Mutations in a nanobody designed against a fungal TUDOR domain-containing protein

The starting design is a nanobody (VHH) that sits across several strands and loops of the hypervirulence associated protein TUDOR domain-containing protein from Polyporaceae. All structures and binding outcomes here come from computer prediction, not measurement.

Target sequence: MADKLHEGQDVSWRWGAGNAEGKIAEIIEEGKAEVTSKKGNTVTRNGRGKDDPAVIIARKGNDVVKLAHELNEVKDAE

Starting nanobody: QVQLVESGGGLVQAEGSLRLSCLVSGDVFDVLRMGWYRQAPGKQREFVARINSAGIPFYADSVRGRFTISKDNSKKTLYLQMGSLQPEDTAVYYCRLLASGIYWGQGTQVTVSS

Modelled complex:
Amino acid sequence: MADKLHEGQDVSWRWGAGNAEGKIAEIIEEGKAEVTSKKGNTVTRNGRGKDDPAVIIARKGNDVVKLAHELNEVKDAE
Amino acid sequence: QVQLVESGGGLVQAEGSLRLSCLVSGDVFDVLRMGWYRQAPGKQREFVARINSAGIPFYADSVRGRFTISKDNSKKTLYLQMGSLQPEDTAVYYCRLLASGIYWGQGTQVTVSS
């Protein structure tokens, strides 16, 4: 799974009672991935290597950071 | 066709200032993020600054407090105001846009002399 991720890819993850979606903006295999919310709160994840990198996901509104194992691919519906 | 065109680079003395511009030409929809990256000779390209769709900026530690990213949607232009420039800021600076795809500009050279 992680080896197939690329920037610009549509992905989904669990959020609340359903799923959220976004586009991969950055993939960080080692080191810190960080996003800042509209209210100024920061969320960080450390990449766990090539098999489970940290992934910054762009959305309208707040960006999100997840580990690769938390993501599902979204098929092109278009 | 979407094109990103950087401008504003040049030669400047240490402690000087420059403002980079990145003009987005063409029709692009649902822009999620824009940012600046830089690459010095013989080094890997590195992140400098980004601004997301909500207008929230984020900076690399090496430039925080010295550089300011902003955008003007009416002019379809991304800016990077660079202050307190140092020789280690010397690089080609690239604009990046994430929307339906990823777009890069051709780069603009910034050279800071001591």

Numbering runs sequentially along each chain rather than by an antibody scheme. In CDR1, Asp30 forms a salt bridge with target Lys60, and Leu32 rests against target Lys23, Ala58 and Arg59. Arg33, framework Tyr37 and CDR2 Arg50 converge on target Glu26. The rest of CDR2 spans the target's 59–63 loop and the stretch from Glu34 to Lys38, while CDR3 covers target Glu7, Gly8 and Ala25. Each variant is built on, and compared with, the working design, meaning the best so far.

The CDR2 mutations Arg50 to Trp and Ala54 to Gln are predicted to be tolerated. Trp50 replaces the salt bridge to target Glu26 with a hydrogen bond and loses the bond to the Glu34 backbone. Gln54 keeps contact with target Gly61 and also reaches Lys38. With no net gain, the working design stands.

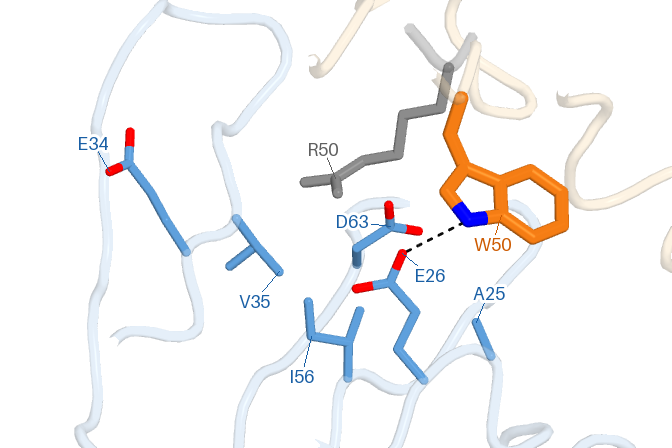
Arg50 to Trp near target Glu26 and Glu34, with the old side chain gray, the new one orange and target residues blue. These views use one predicted model apiece and draw its polar contacts as dashes; the description keeps to bonds found in a majority of the models.

Combining Leu32 to Thr, Ser53 to His and Arg96 to Ser gives a far poorer predicted binder, with no reliable placement on the target. In the working design, CDR2 Ser53 hydrogen-bonds to the backbone of target Arg59 and Gly61, and CDR3 Arg96 pairs with target Glu7. Shrinking Leu32 as well disturbs all three CDRs, so no single mutation can be blamed.

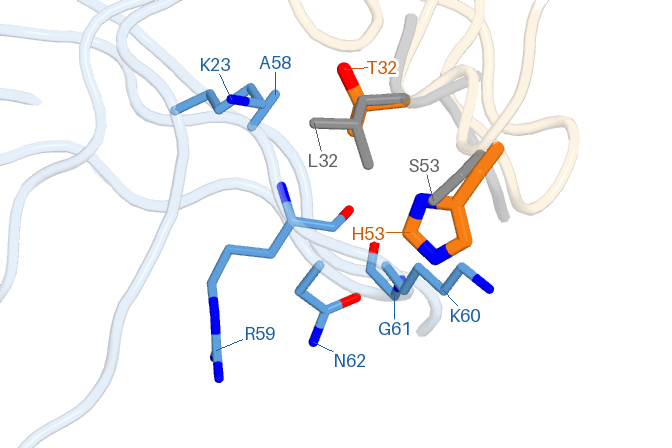
Leu32 to Thr and Ser53 to His, laid onto the earlier pose, beside target Lys23 and Ala58 to Asn62.

Arg33 to Trp with Leu98 to Ser in CDR3 is predicted to be damaging, and the binding position becomes uncertain. Both original residues touch target Ala25, and Arg33 also forms salt bridges with target Glu26 and Asp63. A bulky ring beside a small polar side chain may cover this patch badly.

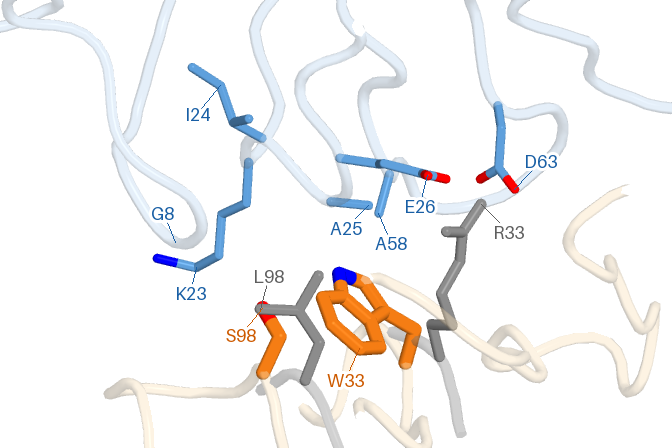
Arg33 to Trp and Leu98 to Ser around target Ala25, Glu26 and Asp63.

A variant with Asn52 to Ser and Ile56 to Met, both in CDR2, is a poorer predicted binder. Asn52 lies against target Asp63, and Ile56 against target Thr36, Ser37 and Lys38. The shorter serine or more flexible methionine could loosen that fit, though the model offers no dependable arrangement to inspect.

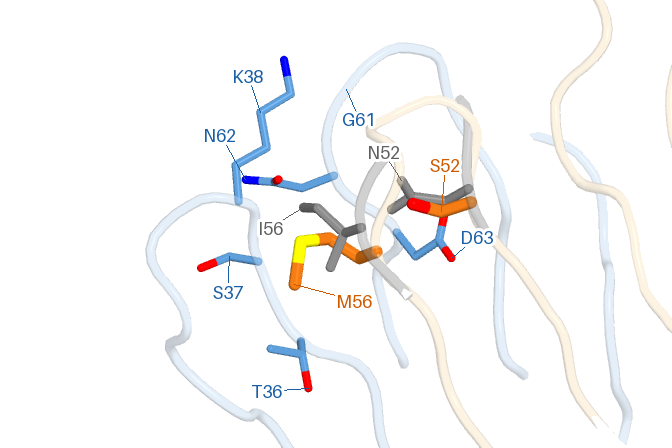
Asn52 to Ser and Ile56 to Met near target Thr36, Lys38 and Asp63.

Ser53 to Asn together with Ala99 to Phe is predicted to be damaging, leaving the complex poorly defined. CDR3 Ala99 only grazes target Lys23, whereas the Ser53 hydroxyl engages the target backbone. A longer amide may not reproduce that geometry, although the added phenyl ring could also be responsible.

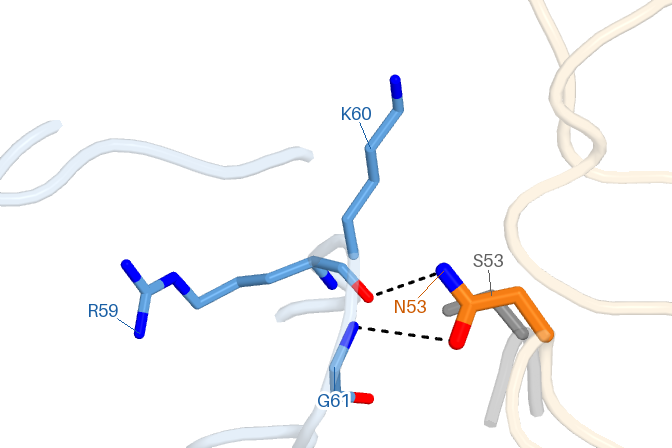
Ser53 to Asn beside target Arg59, Lys60 and Gly61.

Predicted binding is about unchanged by Arg50 to Asn and Phe58 to Leu in CDR2. Asn50 hydrogen-bonds to target Glu26, and Leu58 takes over the ring's contact with target Glu34. Binder Arg33 also loses its salt bridge to Glu26, so neutral partners appear adequate for this carboxylate. The variant is not retained.

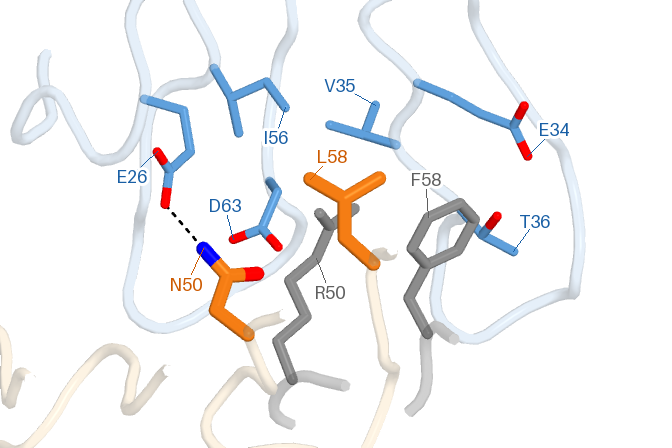
Arg50 to Asn and Phe58 to Leu near target Glu26, Glu34 and Thr36.

Leu32 to Lys with Asn52 to Gly yields a much poorer predicted binder that cannot be positioned with confidence. The lysine would bring positive charge close to target Lys23 and Arg59, while glycine removes the side chain that meets target Asp63. Either could explain the loss.

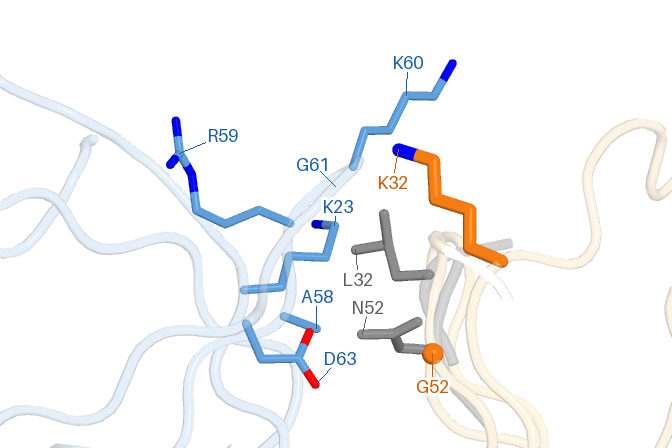
Leu32 to Lys and Asn52 to Gly, overlaid on the earlier pose, near target Lys23, Arg59 and Asp63.

The pairing of Leu32 to Trp and Phe58 to Met is predicted to be damaging, and the model does not settle on a complex. Since position 58 has already accepted leucine, suspicion falls more on the indole, which may be too large for the space by target Lys23 and Ala58.

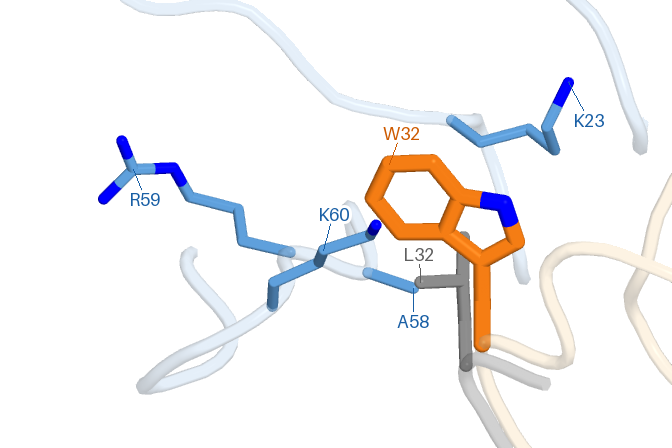
Leu32 to Trp among target Lys23, Ala58, Arg59 and Lys60.

Phe58 to Asn and, in CDR3, Ser100 to Tyr are predicted to be tolerated. Asn58 exchanges packing against target Glu34 for a hydrogen bond to target Thr36, and Tyr100, like the serine, only brushes target Lys23. A ring thus seems unnecessary at 58. The starting sequence remains the working design.

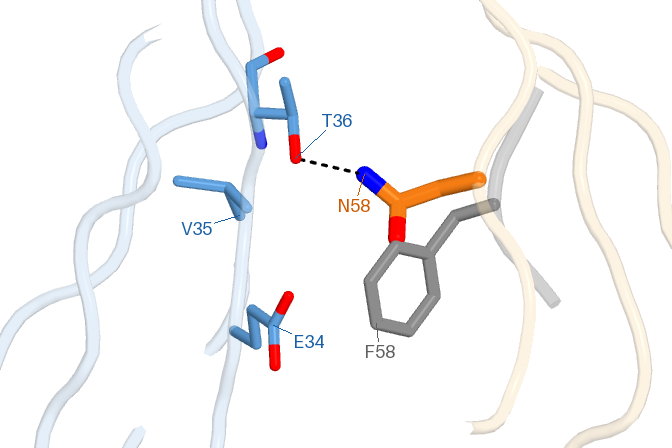
Phe58 to Asn beside target Glu34, Val35 and Thr36.

Ala54 to Leu with Arg96 to Lys is predicted to be strongly advantageous, and becomes the working design. Leu54 extends alanine's contact with target Gly61 to Asn62. Lys96 preserves the salt bridge to target Glu7 but drops the hydrogen bond to the Ala25 backbone. Fuller coverage of the target loop is a plausible cause, though the two mutations are not separated.

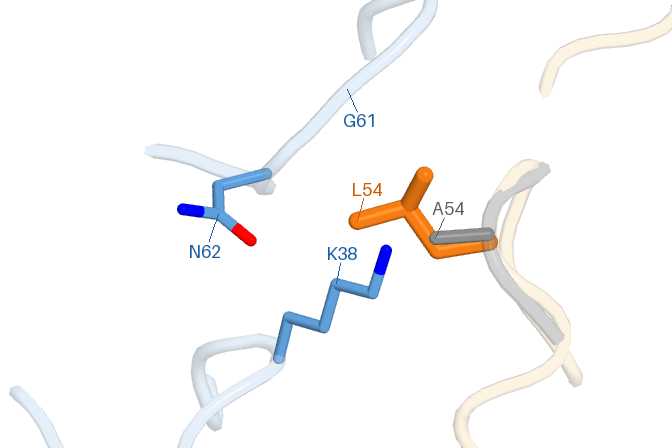
Ala54 to Leu near target Lys38, Gly61 and Asn62.

With Arg50 to Leu, Ala99 to Gln and Ser100 to Gly, the nanobody is a far poorer predicted binder and has no clear docking position. Unlike arginine, tryptophan or asparagine, leucine cannot donate a side-chain hydrogen bond to target Glu26. That may matter most, although the changes at the CDR3 periphery could alter the loop's shape.

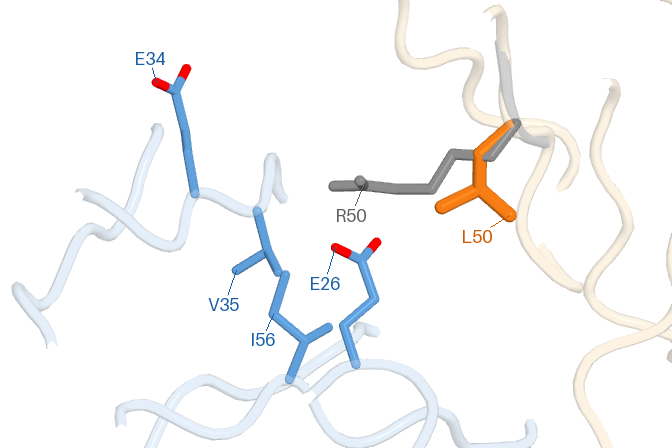
Arg50 to Leu, placed on the earlier pose, near target Glu26 and Glu34.

Leu54 to Ala, Phe58 to His and Ile102 to Leu are together predicted to be severely damaging. Ala54 touches target Lys38 instead of Gly61 and Asn62. His58 still meets target Glu34, and CDR3 Leu102 keeps target Glu7 but loses Gly8. Because Lys96 is still present, the result supports, without proving, a role for Leu54 in the earlier gain.

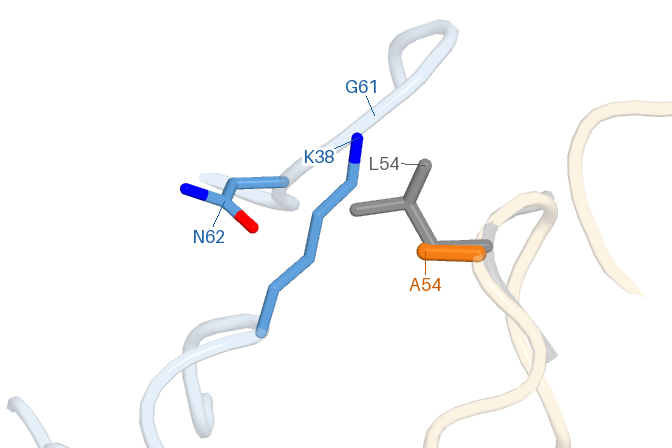
Leu54 to Ala near target Lys38, Gly61 and Asn62.

Leu32 to Trp with Phe58 to Asn produces a much poorer predicted binder. Trp32 touches the same target residues as leucine, now including Lys60, and Asn58 bonds to target Thr36. Nearby, binder Arg33 loses its salt bridge to target Glu26, and Ser53 shifts its backbone bond from target Gly61 to Lys60. These contacts do not clearly explain the drop, but the earlier tolerance of Asn58 points to tryptophan.

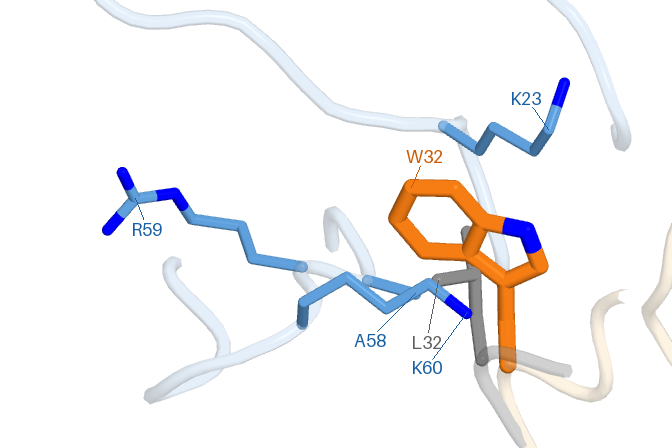
Leu32 to Trp against target Lys23, Ala58, Arg59 and Lys60.

The combination of Arg33 to His, Leu54 to Gly and Ile102 to Asn is predicted to be damaging. His33 gives up the salt bridges but stays on target Ala25, reaches Ala58 and hydrogen-bonds to Asp63. Gly54 and Asn102 make only faint contact with target Gly61 and Glu7, respectively, so reduced packing at these edges may be the cost.

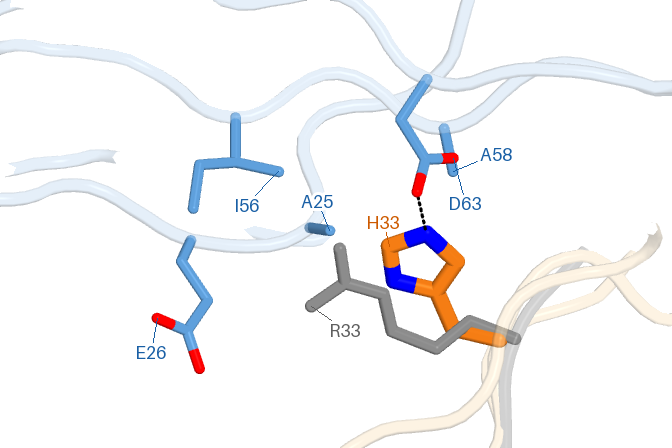
Arg33 to His near target Ala25, Glu26, Ala58 and Asp63.

A far poorer predicted binder results from Arg33 to Lys, Phe58 to Ile and Leu98 to Phe, and its placement is unresolved. Keeping a positive charge at 33 is not enough here. Phe98 might crowd target Ala25, or branched Ile58 might sit badly on target Glu34, but no contacts are available to decide.

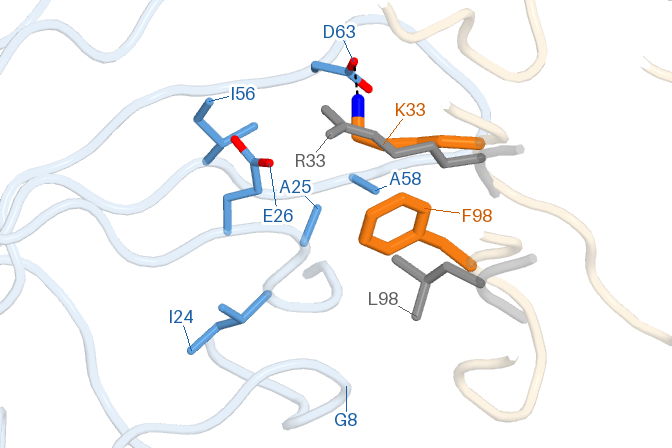
Arg33 to Lys and Leu98 to Phe around target Ala25, Glu26 and Asp63.

Asp30 to Leu with Leu98 to Ile is predicted to be highly damaging. Leu30 cannot form aspartate's salt bridge and scarcely reaches target Lys60, while Ile98 maintains contact with target Ala25. The missing charge pair is the more evident explanation.

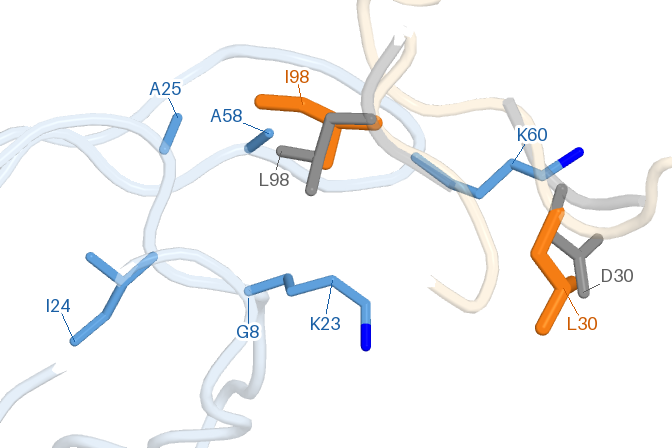
Asp30 to Leu and Leu98 to Ile near target Lys60 and Ala25.

Introducing Asp30 to Gly and Leu54 to Ser makes a poorer predicted binder. Gly30 has no lasting contact with the target. Ser54 touches target Lys38 and hydrogen-bonds to the Gly61 backbone, which apparently does not offset losing both the Lys60 salt bridge and leucine's packing on the loop.

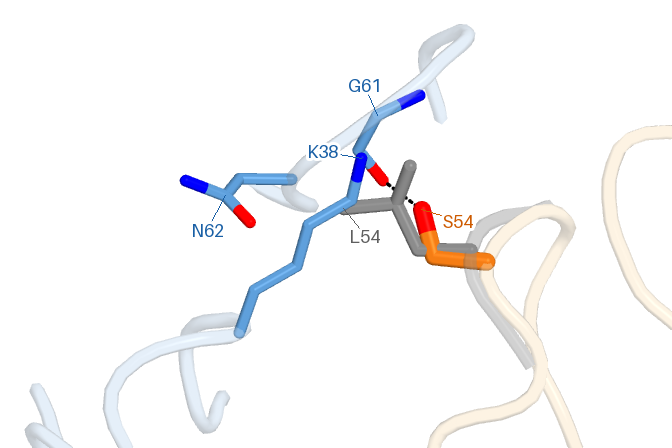
Leu54 to Ser near target Lys38, Gly61 and Asn62.

Arg33 to Met, Ile56 to Val and Ile102 to Leu are jointly predicted to be advantageous, and all enter the working design. Met33 stays on target Ala25 without arginine's salt bridges. Val56 keeps only target Lys38, and Leu102 only target Glu7. Meanwhile, framework Tyr37 and Phe47 close against target Glu26, with Tyr37 hydrogen-bonding to it. This framework contact may outweigh the losses, though no one mutation can be credited.

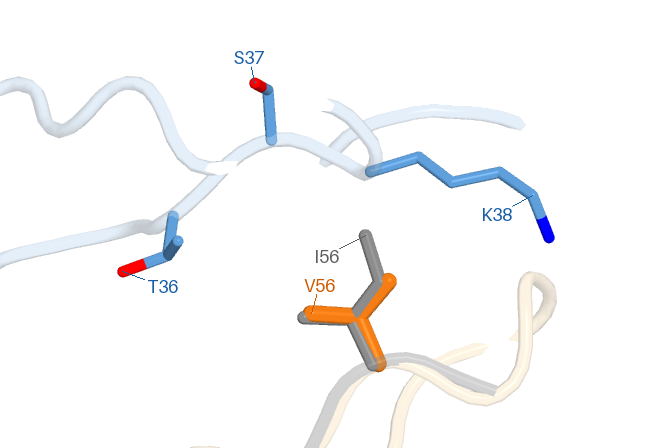
Ile56 to Val beside target Thr36, Ser37 and Lys38.

The adjacent CDR2 mutations Pro57 to Tyr and Phe58 to Asn give a better predicted binder and are carried forward. Tyr57 lightly touches target Thr36, where proline had no stable contact. Asn58 replaces ring packing with hydrogen bonds to target Glu34 and Thr36, and framework Arg64 gains a salt bridge to Glu34. Ser53 trades its backbone bond to target Gly61 for one to Lys60. Since Asn58 brought no gain in earlier variants, its value may depend on Tyr57 or the other accumulated mutations.

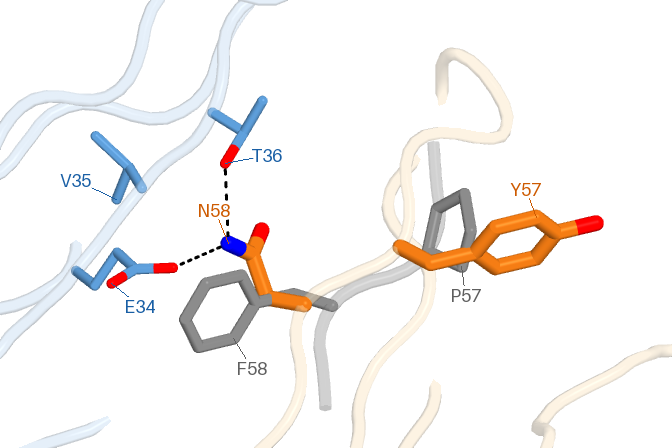
Pro57 to Tyr and Phe58 to Asn along target Glu34, Val35 and Thr36.

This variant is the best overall and a far better predicted binder than the start, with a confidently modelled interface. It carries Met33, Leu54, Val56, Tyr57, Asn58, Lys96 and Leu102.

Final nanobody: QVQLVESGGGLVQAEGSLRLSCLVSGDVFDVLMMGWYRQAPGKQREFVARINSLGVYNYADSVRGRFTISKDNSKKTLYLQMGSLQPEDTAVYYCKLLASGLYWGQGTQVTVSS

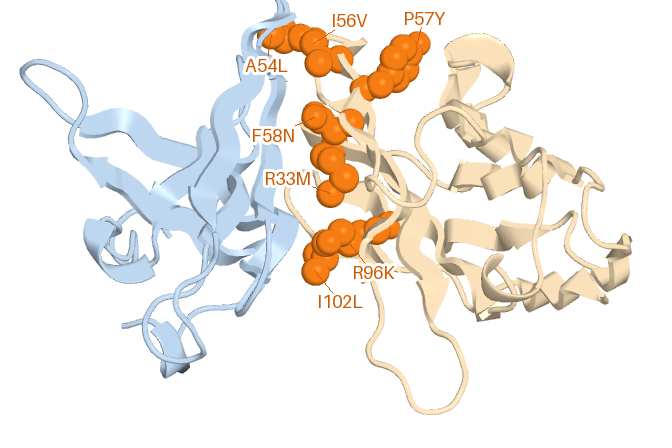
The final complex, with the target pale blue, the nanobody pale orange and side chains that differ from the start as orange spheres.

For this target, the predictions favor charge pairs around a closely fitted nonpolar patch. The binder's Asp30 meets target Lys60, and a basic residue at 96 meets target Glu7. Leu32, Met33 and Leu98 cover the surface around target Lys23, Ala25 and Ala58. Target Glu26 appears to want a hydrogen-bond donor at binder position 50, not necessarily a charged one, supported by Tyr37 and Phe47. In CDR2, the favored arrangement has Asn52 on target Asp63, a small hydroxyl at 53 for the loop backbone, and leucine at 54 over target Gly61 and Asn62. Val56 covers target Thr36 and Lys38, and Asn58, following Tyr57, bonds to target Glu34 and Thr36.

The predictions disfavor removing the acid at 30, replacing Leu32 with a bulky, charged or small polar residue, or placing a purely aliphatic side chain at 50. They also argue against shrinking 52 or 54, enlarging 53, or replacing Leu98. Every variant changes several residues at once, so these preferences remain inferences from combinations.